The target is an acyl-CoA thioesterase from Acidobacteriota, and the sequence shown may be one domain of it.

Target sequence: MESRTVDDSRVQMTEIVLPADTNDKGSVFGGRILALIDKCAGIAAMRHSNSVCVTASVDSVAFLNPVRVGDVVSLTGILTAAFSTSMEIKVEVWSENPIARTRQLTTTAYVTMVAVDGNFKPRSCAPLEARNDVERDRAARANERRRQRLDSRIRA

Starting binder, a minibinder of 64 residues: MSKRKEQMFELVDKAFDYIREALPGEEDLLPVITEFDIEKGRLRVDVYNAEGRRFVFNFKQKFN

Backbone model:
């Protein structure tokens, strides 16, 4: 199976926050942020694997800063590693107040996606080629996170 | 799976509401989702206050 690069599957999404996306204090619902993260990761995984993908897990998600009505929200999704049938995607969520000209990182997440066939059984996906030291380090850290996930499942 | 996933997203919002009511005197709370398992319906949120004290909340979604 021919390998692919991070840029072959990179995702960029941009949204404007509407009142319907916020609680009564004007902050975006955490579930809405997670839904955007899931969509972003799913698109990256589909591009890489040319398969339907399902979400297996989301690693720790820190909500570093609130997102307010009227903010512009941008998400970036990149594969950090591809395993046999699964992929890890790093998603960053940034908020921008274009009036104040401020931009800040709101949330990061690591999402594990599994490529599946028409019967929703795992299928093989293409390897990810690391082309530089940054990408090699990302893959090493992704492997560490995967090991931790597998250890916690065994520790049931 | 998409139905369970949507229920889990709604659970996060309910969880954040519950946490705000459970910690009413706390401001500048930092919530961190440390477990989000769609298959098992498990959600864990660790919340840190300004002094770095950690409060742990566990939530479960029943799938009928």
């Amino acid at each position: 199976m021919e390998s692919r690069t991070v840029d072959d599957s990179r995702v960029q999404m941009t949204e404007i926050v509407l009142p319907a996306d916020t609680n009564d204090k004007g902050s975006v619902f955490g579930g809405r942020i997670l839904a955007l993260i899931d969509k972003c990761a799913g698109i990256a995984a589909m591009r890489h694997s040319n398969s339907v993908c399902v979400t297996a897990s989301v690693d720790s998600v820190a909500f570093l800063n609130p997102v307010r009505v009227g903010d512009v929200v941008s998400l970036t999704g990149i594969l950090t590693a591809a395993f046999s049938t699964s992929m890890e995607i790093k998603v960053e969520v940034w908020s921008e107040n274009p009036i104040a000209r401020t931009r800040q990182l709101t949330t990061t997440a690591y999402v594990t996606m599994v490529a599946v066939d028409g019967n929703f059984k795992p299928r093989s996906c293409a390897p990810l080629e690391a082309r530089n030291d940054v990408e090699r380090d990302r893959a090493a850290r992704a492997n560490e996170r995967r090991r931790q996930r597998l250890d916690s499942r065994i520790r049931a | 799976m998409s139905k369970r996933k949507e229920q889990m997203f709604e659970l996060v919002d309910k969880a954040f509401d519950y946490i705000r009511e459970a910690l009413p005197g706390e401001e500048d709370l930092l919530p961190v989702i440390t477990e989000f398992d769609i298959e098992k319906g498990r959600l864990r949120v660790d919340v840190y206050n300004a002094e770095g004290r950690r409060f742990v909340f566990n939530f479960k979604q029943k799938f009928n």

Every structure and every effect described here is computed, the effects being judged from the modelled interface, and nothing has been measured by experiment.

Step 1: Val12 to Gly and Leu30 to Tyr

My guess is that combining Val12 to Gly with Leu30 to Tyr weakens binding, and the starting design remains the baseline. Val12 sits on the binder's first helix, where its side chain lies against the target's Gly30, Gly31 and Leu34. Leu30, on the first strand, rests on the target's Leu64. The model finds no reliable placement for either replacement, so no new contacts can be read. One likely factor is that Gly has no side chain with which to cover Leu34. The two mutations come together, so the loss can't be assigned to either one.

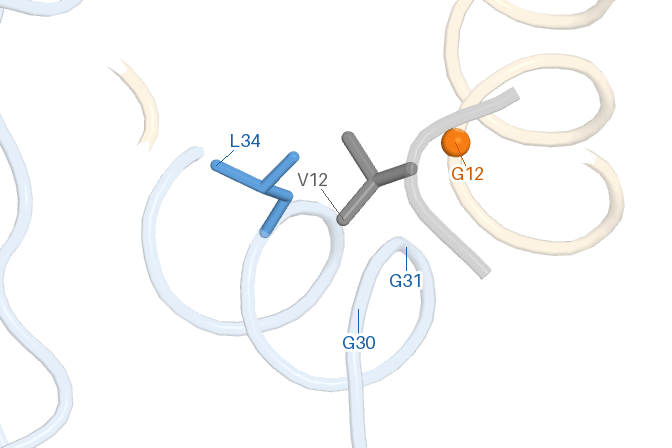
Val12 to Gly, with the old side chain in gray, the new one in orange and the target's Gly30, Gly31 and Leu34 in blue. Only one of the repeated predictions is pictured each time, with dashes for its possible hydrogen bonds; the description keeps to bonds found in a majority of the models.

Step 2: Asp13 to Asn and Pro24 to Lys

When Asp13 to Asn and Pro24 to Lys are applied, contact with the target should strengthen, and both mutations are carried forward. Asp13 is a helix residue that packs against the target's Phe29 and hydrogen-bonds to the backbone of Gly30 and Gly31. Asn13 keeps the packing but only the bond to Gly31. Position 24, in a loop, has no steady contact with the target either before or after. Val12 also loses its contact with the target's Leu34. The listed contacts shrink a little, so they don't explain the predicted gain, and the pair leaves open which mutation matters.

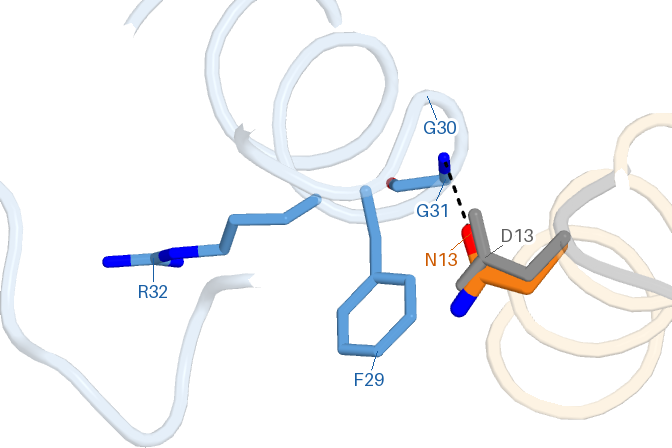
Asp13 to Asn beside the target's Phe29, Gly30, Gly31 and Arg32.

Step 3: Pro31 to Lys

With Pro31 to Lys, predicted binding improves by a large margin, and Lys31 joins the baseline. Position 31 is on the first strand, beside the target's Phe63. Pro31 packs on that ring and shares a backbone-to-backbone hydrogen bond with it. Lys31 gives up the backbone bond but lies across both Val61 and Phe63. A plausible reason is the length of Lys, whose long hydrocarbon stretch can cover two nonpolar neighbors. The whole pose also shifts: the binder's Phe16 gains the target's Phe29 and Leu34, and Val12 regains Leu34, while Lys5 loses Asp38. The benefit may therefore be spread well beyond position 31.

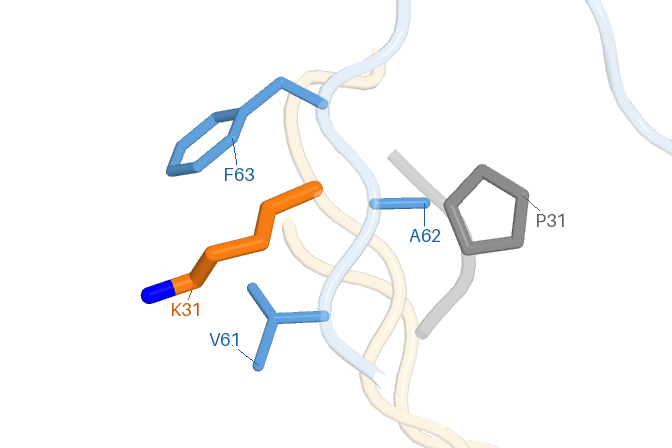
Pro31 to Lys near the target's Val61, Ala62 and Phe63, with the old binder laid onto the new pose.

Step 4: Phe16 to Pro and Asp37 to Ala

If Phe16 to Pro and Asp37 to Ala are engineered into this binder, the prediction is that the target will find it a far looser partner, so the baseline stands. Phe16 is a helix residue whose ring packs against the target's Phe29, Gly30, Gly31 and Leu34. Asp37, at the end of the first strand, forms a salt bridge with the target's Arg153. Neither replacement can be placed with confidence. Pro commonly disrupts helices, and Ala has no charge to offer Arg153, so either change could plausibly do harm. The pair doesn't show how much each contributes.

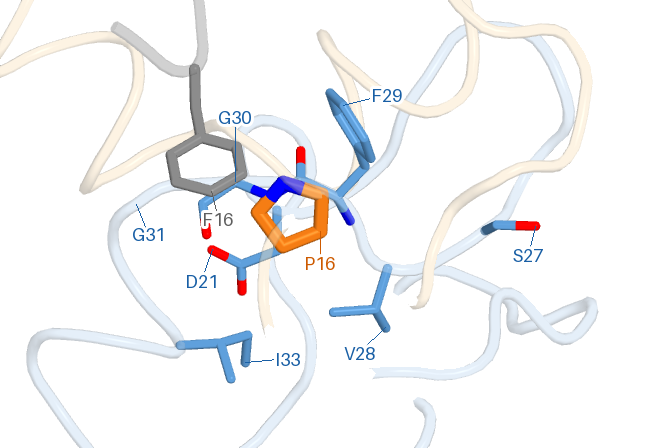
Phe16 to Pro, laid onto the earlier design's pose, near the target's Asp21, Ser27, Val28, Phe29, Gly30, Gly31 and Ile33.

Step 5: Arg20 to Ala and Glu27 to Asn

In this model, Arg20 to Ala with Glu27 to Asn renders the binder less sticky toward the target, and neither mutation is kept. Arg20, on the helix, hydrogen-bonds to the backbone of the target's Ala20 and Phe29 and packs on Asn23 and Phe29. Ala20 of the binder keeps none of this. Glu27, in a loop, forms a salt bridge with the target's Lys25, whereas Asn27 makes only slight contact there. The likely reason is the loss of polar and charged partners, since Ala is small and nonpolar and Asn is uncharged. The two losses occur together and can't be separated here.

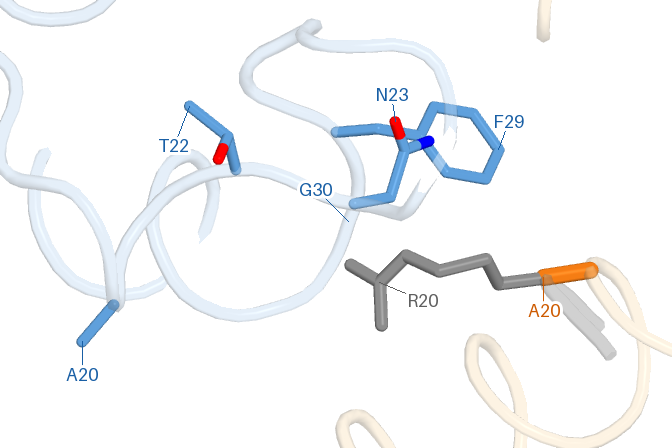
Arg20 to Ala beside the target's Ala20, Thr22, Asn23, Phe29 and Gly30.

Step 6: Lys31 to Asn

The Lys31 to Asn variant's affinity for the target is estimated to be far lower than that of the baseline, which keeps Lys31. On the first strand, the Lys side chain packs on the target's Val61 and Phe63. Asn31 meets Phe63 only through a backbone-to-backbone hydrogen bond and loses Val61. Asn is shorter and more polar along its length, which probably suits this nonpolar pair poorly. The pose shifts as well: Phe16 leaves the target's Phe29 and Leu34, while Lys5 gains Asp38 and Phe9 gains Gly31. Those gains don't make up for the loss in the prediction.

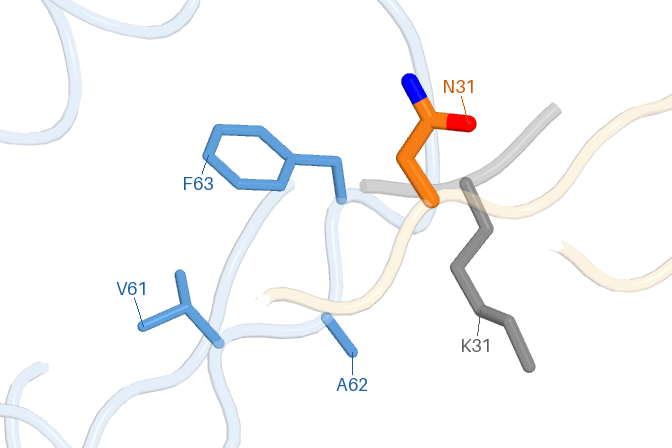
Lys31 to Asn near the target's Val61, Ala62 and Phe63.

Step 7: Arg20 to Glu

My guess is that Arg20 to Glu weakens binding, so Arg20 stays in the baseline. This mutation tests the helix position alone. Arg20 bonds to the backbone of the target's Ala20 and Phe29 and packs on Asn23 and Phe29. Glu20 keeps the packing on Phe29 and forms a hydrogen bond with Asn23, but both backbone bonds disappear. The reversed charge is the probable cause: a negative side chain doesn't replace the positive one in these contacts. Away from the site, the binder's Ile38 also loses its packing on the target's Ala56.

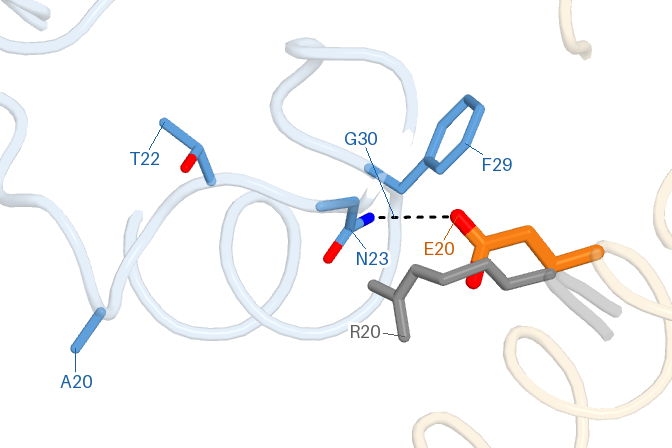
Arg20 to Glu beside the target's Ala20, Thr22, Asn23, Phe29 and Gly30.

Step 8: Glu39 to Trp

When Glu39 to Trp is applied, contact with the target should weaken greatly, and the baseline is unchanged. Glu39 lies in the loop after the first strand and forms a salt bridge with the target's Arg153. Trp39 makes no steady contact at all. Trp is large but carries no charge, so it can't pair with Arg153, which is the likeliest local reason. The middle of the interface changes too. Phe16 trades the target's Phe29 and Leu34 for Phe63, and Arg20 loses its bond to the backbone of Phe29.

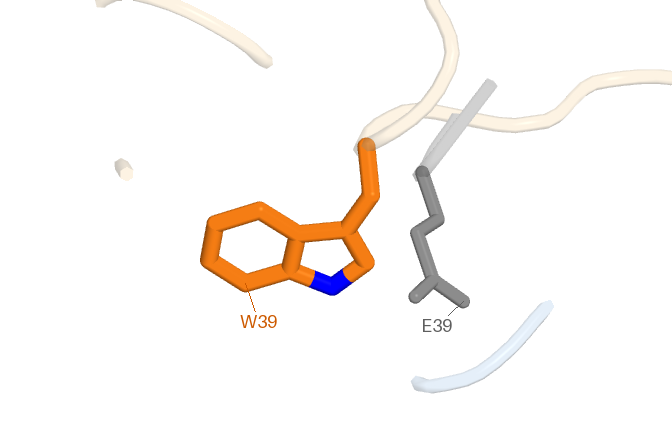
Glu39 to Trp, with the old binder laid onto the new pose and no target residue close enough to be drawn.

Step 9: Lys24 to Pro

With Lys24 to Pro, predicted binding weakens by a wide margin, so Lys24 is retained. This reverses one half of an earlier pair and tests the loop position by itself. Lys24 comes only lightly into contact with the target's Asp24, and Pro24 has no steady contact. The likely local reason is charge, since Lys is positive, Asp is negative and Pro is neutral. So light a contact hardly accounts for the size of the drop. Other changes accompany it: Ile38 loses the target's Ala56, and Glu39 loses its salt bridge with Arg153.

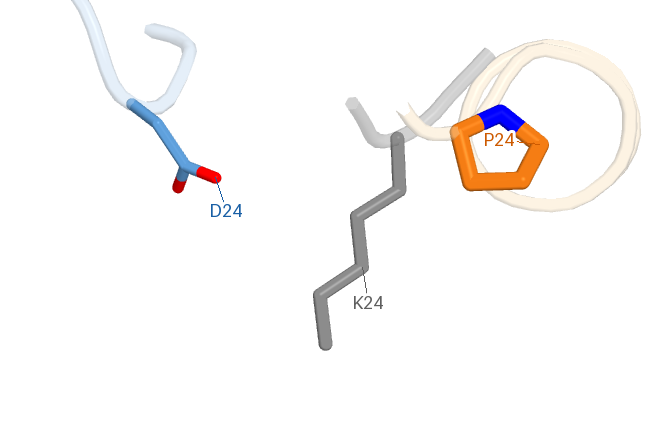
Lys24 to Pro beside the target's Asp24.

Step 10: Asp37 to Gln and Ile38 to Trp

If Asp37 to Gln and Ile38 to Trp are engineered into this binder, the prediction is that the target will find it a looser partner, and the baseline stays as it is. Asp37's salt bridge with the target's Arg153 gives way to slight touches on Ala56, Ser152 and Ile154. Trp38 keeps everything Ile38 has: packing on the target's Thr55 and Ala56, and a backbone-to-backbone hydrogen bond with Ala56. Gln is uncharged, which probably explains the lost salt bridge. Phe16 also loses the target's Leu34, and Lys31 loses Val61. The share due to each mutation remains unknown.

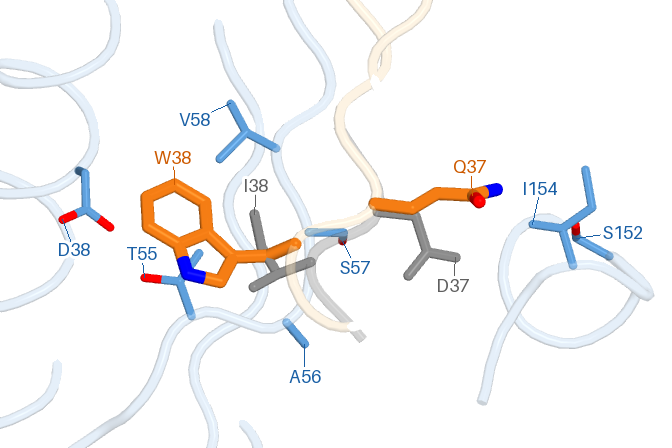
Asp37 to Gln and Ile38 to Trp near the target's Asp38, Thr55, Ala56, Ser57, Val58, Ser152 and Ile154.

Step 11: Asn13 to Asp and Ile19 to Phe

In this model, Asn13 to Asp with Ile19 to Phe renders the binder far less sticky toward the target, and both are dropped. Asn13 only grazes the target's Gly31 and Arg32, while Asp13 hydrogen-bonds to the backbone of Gly31. Ile19, further along the helix, packs on the target's Phe29, but Phe19 finds no steady contact. Perhaps the larger ring isn't accommodated where Ile fits. Arg20 also loses both its packing on Phe29 and its bond to that residue's backbone. Asp13 gains a contact in a variant that fares much worse, so that single bond is a poor guide to the result.

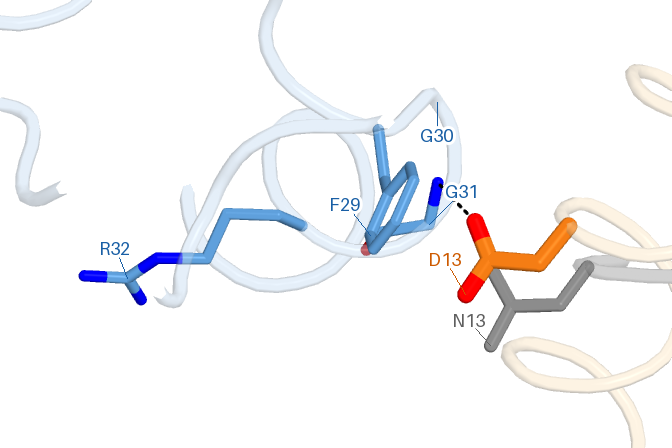
Asn13 to Asp near the target's Phe29, Gly30, Gly31 and Arg32, with the old binder laid onto the new pose.

Step 12: Leu30 to Tyr and Ile38 to Val

The affinity of the variant with Leu30 to Tyr and Ile38 to Val is estimated to be higher than that of the baseline, and both mutations are carried forward. Leu30 shares a backbone-to-backbone hydrogen bond with the target's Leu64. Tyr30 keeps it and adds packing on Phe63, a reasonable match between two aromatic rings. Val38 preserves all of Ile38's contacts with the target's Thr55 and Ala56. Elsewhere, Met8 gains the target's Asp38 and Thr55, while Asp37 loses its salt bridge with Arg153. Tyr30 has the clearer new contact, but the pair doesn't prove that it brings the gain.

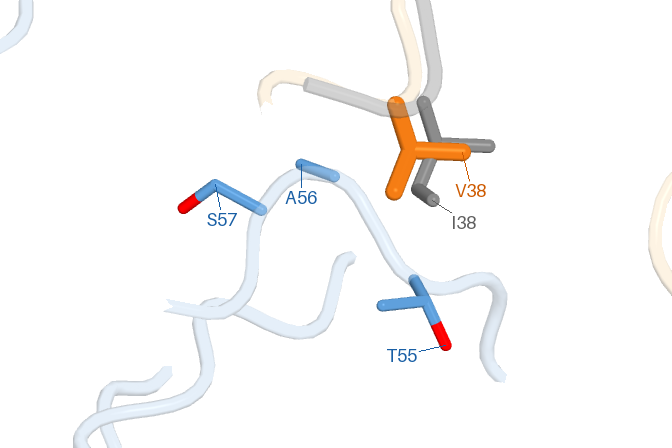
Ile38 to Val beside the target's Thr55, Ala56 and Ser57.

Step 13: Lys31 to Phe

My guess is that Lys31 to Phe weakens binding greatly, so Lys31 remains. Lys31 packs on the target's Val61 and Phe63. Phe31 has a backbone-to-backbone hydrogen bond with Phe63, but its side chain packs steadily on neither residue. An aromatic ring might seem welcome here, yet it lacks the flexible length of Lys, which may be why it doesn't take over the same contacts. The pose shifts: Met8 loses the target's Asp38 and Thr55, and Val12 loses Leu34. Asn13 gains Phe29 and a bond to the backbone of Gly31, without rescuing the prediction.

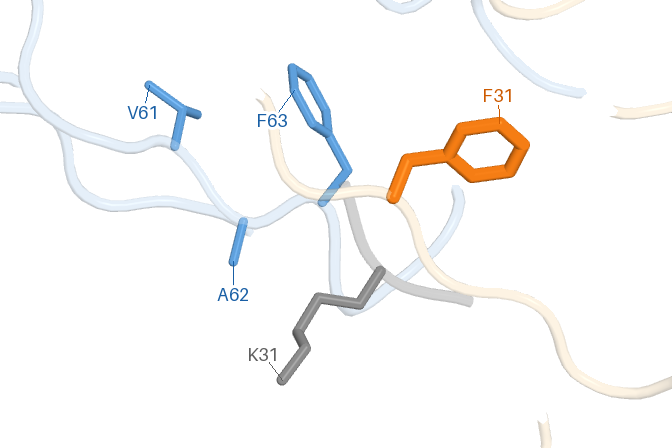
Lys31 to Phe near the target's Val61, Ala62 and Phe63.

Step 14: Phe16 to Leu and Lys31 to Tyr

When Phe16 to Leu and Lys31 to Tyr are applied, contact with the target should weaken greatly, and the baseline holds. Phe16 packs on the target's Phe29, Gly30 and Gly31, and Lys31 on Val61 and Phe63. Neither new side chain has a dependable modelled position. Leu is smaller than Phe and has no aromatic ring, so it may cover the glycines and Phe29 less well. Since both positions change, that remains only a possibility.

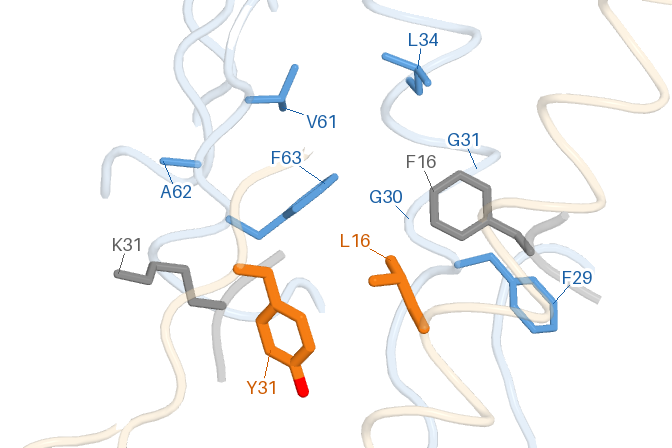
Phe16 to Leu and Lys31 to Tyr near the target's Phe29, Gly30, Gly31, Leu34, Val61, Ala62 and Phe63.

Step 15: Phe9 to Tyr

With Phe9 to Tyr, predicted binding improves, and Tyr9 enters the baseline. Phe9 faces the target from the helix, packing on Ala35 and Asp38. Tyr9 keeps both contacts, adds Lys39 and forms a hydrogen bond with Asp38. The likely reason is simple: Tyr retains the aromatic ring and adds a hydroxyl group that can engage a polar neighbor. Around it, Lys5 gains a hydrogen bond to the target's Thr55, Lys24 now packs on Asp24, and Asp37 recovers its salt bridge with Arg153.

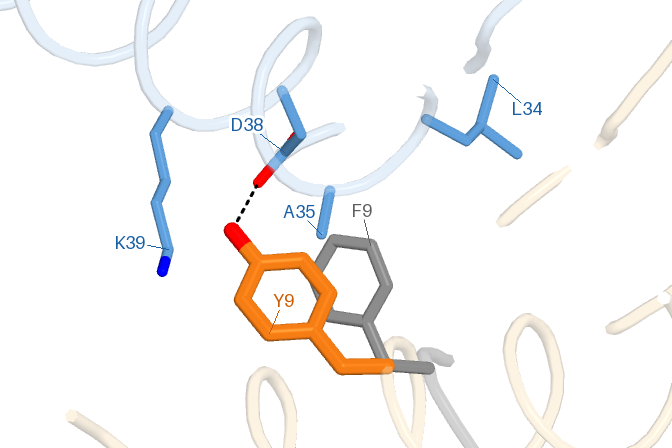
Phe9 to Tyr beside the target's Leu34, Ala35, Asp38 and Lys39.

Step 16: Phe16 to Leu and Lys31 to Ile

If Phe16 to Leu and Lys31 to Ile are engineered into this binder, the prediction is that the target will find it a far looser partner, and neither mutation is adopted. The baseline has Phe16 on the target's Phe29, Gly30 and Gly31, with Lys31 on Val61 and Phe63. Again, neither replacement is placed reliably. Ile is nonpolar like its would-be neighbors but shorter than Lys, so reach may matter as much as greasiness. With Phe16 altered too, this variant can't settle the point.

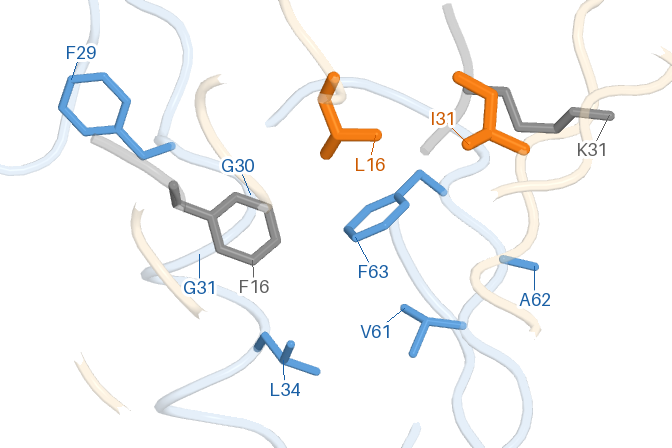
Phe16 to Leu and Lys31 to Ile near the target's Phe29, Gly30, Gly31, Leu34, Val61, Ala62 and Phe63.

Step 17: Lys24 to Pro and Lys31 to Pro

In this model, Lys24 to Pro with Lys31 to Pro renders the binder far less sticky toward the target, so both Lys residues stay. Pro24 loses the packing on the target's Asp24. Pro31 keeps Phe63, through packing and a backbone-to-backbone hydrogen bond, but gives up Val61. Removing two positive, flexible side chains plausibly costs the charge match at Asp24 and the cover over Val61. The pose shifts, and Tyr9 gains the target's Gly31 and Leu34 while Met8 loses Asp38 and Thr55. The pair leaves the two contributions mixed.

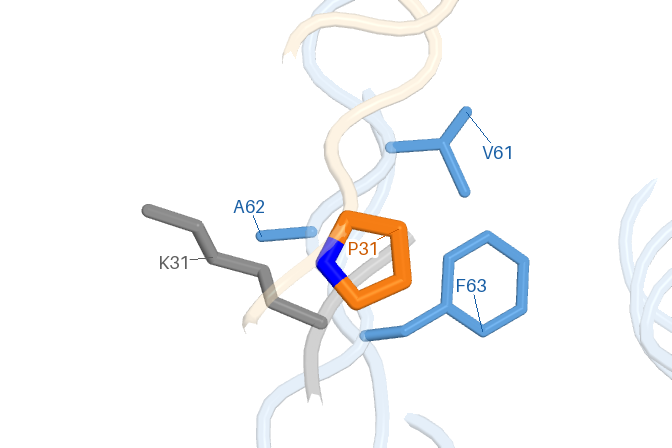
Lys31 to Pro near the target's Val61, Ala62 and Phe63.

Step 18: Asn13 to Asp and Tyr30 to Leu

The affinity of the variant with Asn13 to Asp and Tyr30 to Leu is estimated to be far lower than that of the baseline, which is kept. Asp13 gains a hydrogen bond to the backbone of the target's Gly31, where Asn13 makes only light contact. Tyr30 packs on the target's Phe63 and bonds backbone to backbone with Leu64. Leu30 merely grazes Phe63 and loses the bond. The missing aromatic ring probably contributes, though the simultaneous change at position 13 clouds the cause. Met8 also loses the target's Asp38, and Tyr9 loses Lys39.

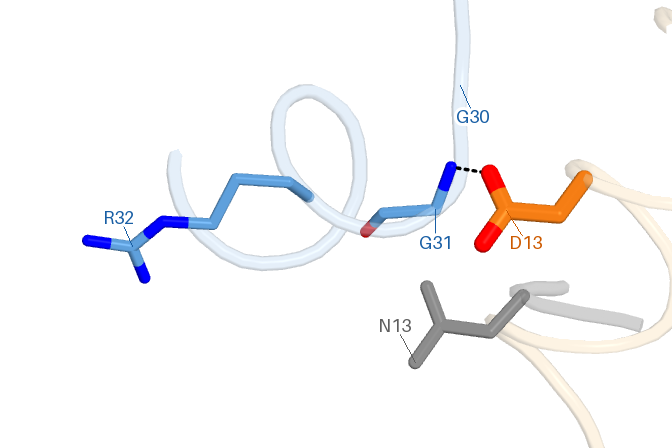
Asn13 to Asp beside the target's Gly30, Gly31 and Arg32.

Step 19: Lys5 to Thr

My guess is that Lys5 to Thr weakens binding greatly, and Lys5 is kept. Near the start of the helix, Lys5 forms a salt bridge with the target's Asp38 and a hydrogen bond with Thr55. Thr5 only skims both residues. Thr is short and uncharged, so it can't replace the salt bridge, which is the likeliest reason for the drop. The effects spread: Tyr9 loses the target's Lys39, and Arg20 loses its bonds to the backbone of Ala20 and Thr22.

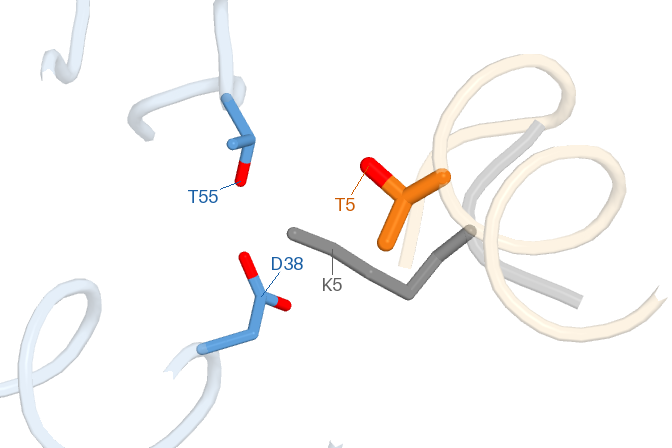
Lys5 to Thr beside the target's Asp38 and Thr55.

The overall best is the design reached with Phe9 to Tyr. It also carries Asp13 to Asn, Pro24 to Lys, Leu30 to Tyr, Pro31 to Lys and Ile38 to Val, and it is predicted to bind far better than the starting design.

Final binder: MSKRKEQMYELVNKAFDYIREALKGEEDLYKVITEFDVEKGRLRVDVYNAEGRRFVFNFKQKFN

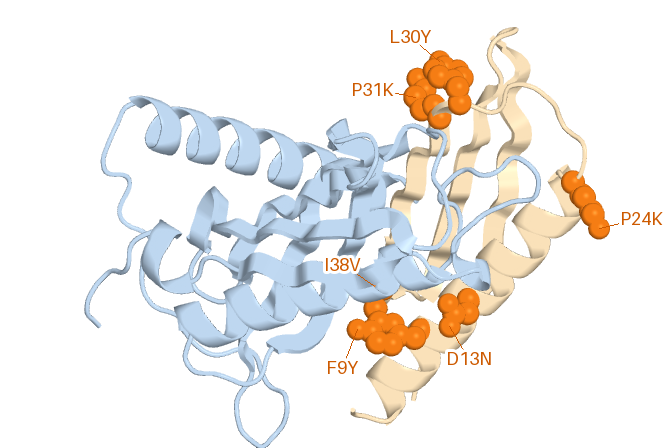
The whole final complex, with the target in pale blue, the binder in pale orange and the side chains that differ from the start as orange spheres.

What this target wants from a binder

The predictions favor a helix and a strand that share the work. On the helix, position 5 wants a positive side chain for the target's Asp38, and position 9 wants an aromatic ring with a hydroxyl group, as in Tyr. Position 20 favors Arg: both Ala and Glu fare worse, and Glu does so as a lone mutation. Phe at position 16 looks valuable against Phe29 and the neighboring glycines, but its replacements are always tested alongside other mutations. The same doubt covers Val12 and Ile19.

On the strand, position 31 gives the most consistent lesson. Lys covers both Val61 and Phe63, and Pro, Asn and Phe each fall well behind it in direct, single comparisons. Tyr and Ile also appear in poor variants, though never alone. Tyr30 seems to suit Phe63, but it fails beside Gly12 and succeeds beside Val38, so its own effect isn't isolated. Val38 is acceptable in the best design, with no proof that it surpasses Ile.

At the edges, charge deserves care. Lys24 is favored near Asp24, and Glu39 is favored opposite Arg153. Asp37 can also pair with Arg153, but one improved design lacks that bridge, so its importance is less certain. Asn13 belongs to the best design even though Asp13 makes the more visible bond, and the contacts don't say why.

The predictions therefore advise against shortening or neutralizing Lys5, reversing the charge of Arg20, putting a bulky neutral residue at position 39, or replacing Lys31 with a merely greasy side chain. They also warn against judging a mutation by one new contact, because several variants gain contacts and still fare worse overall.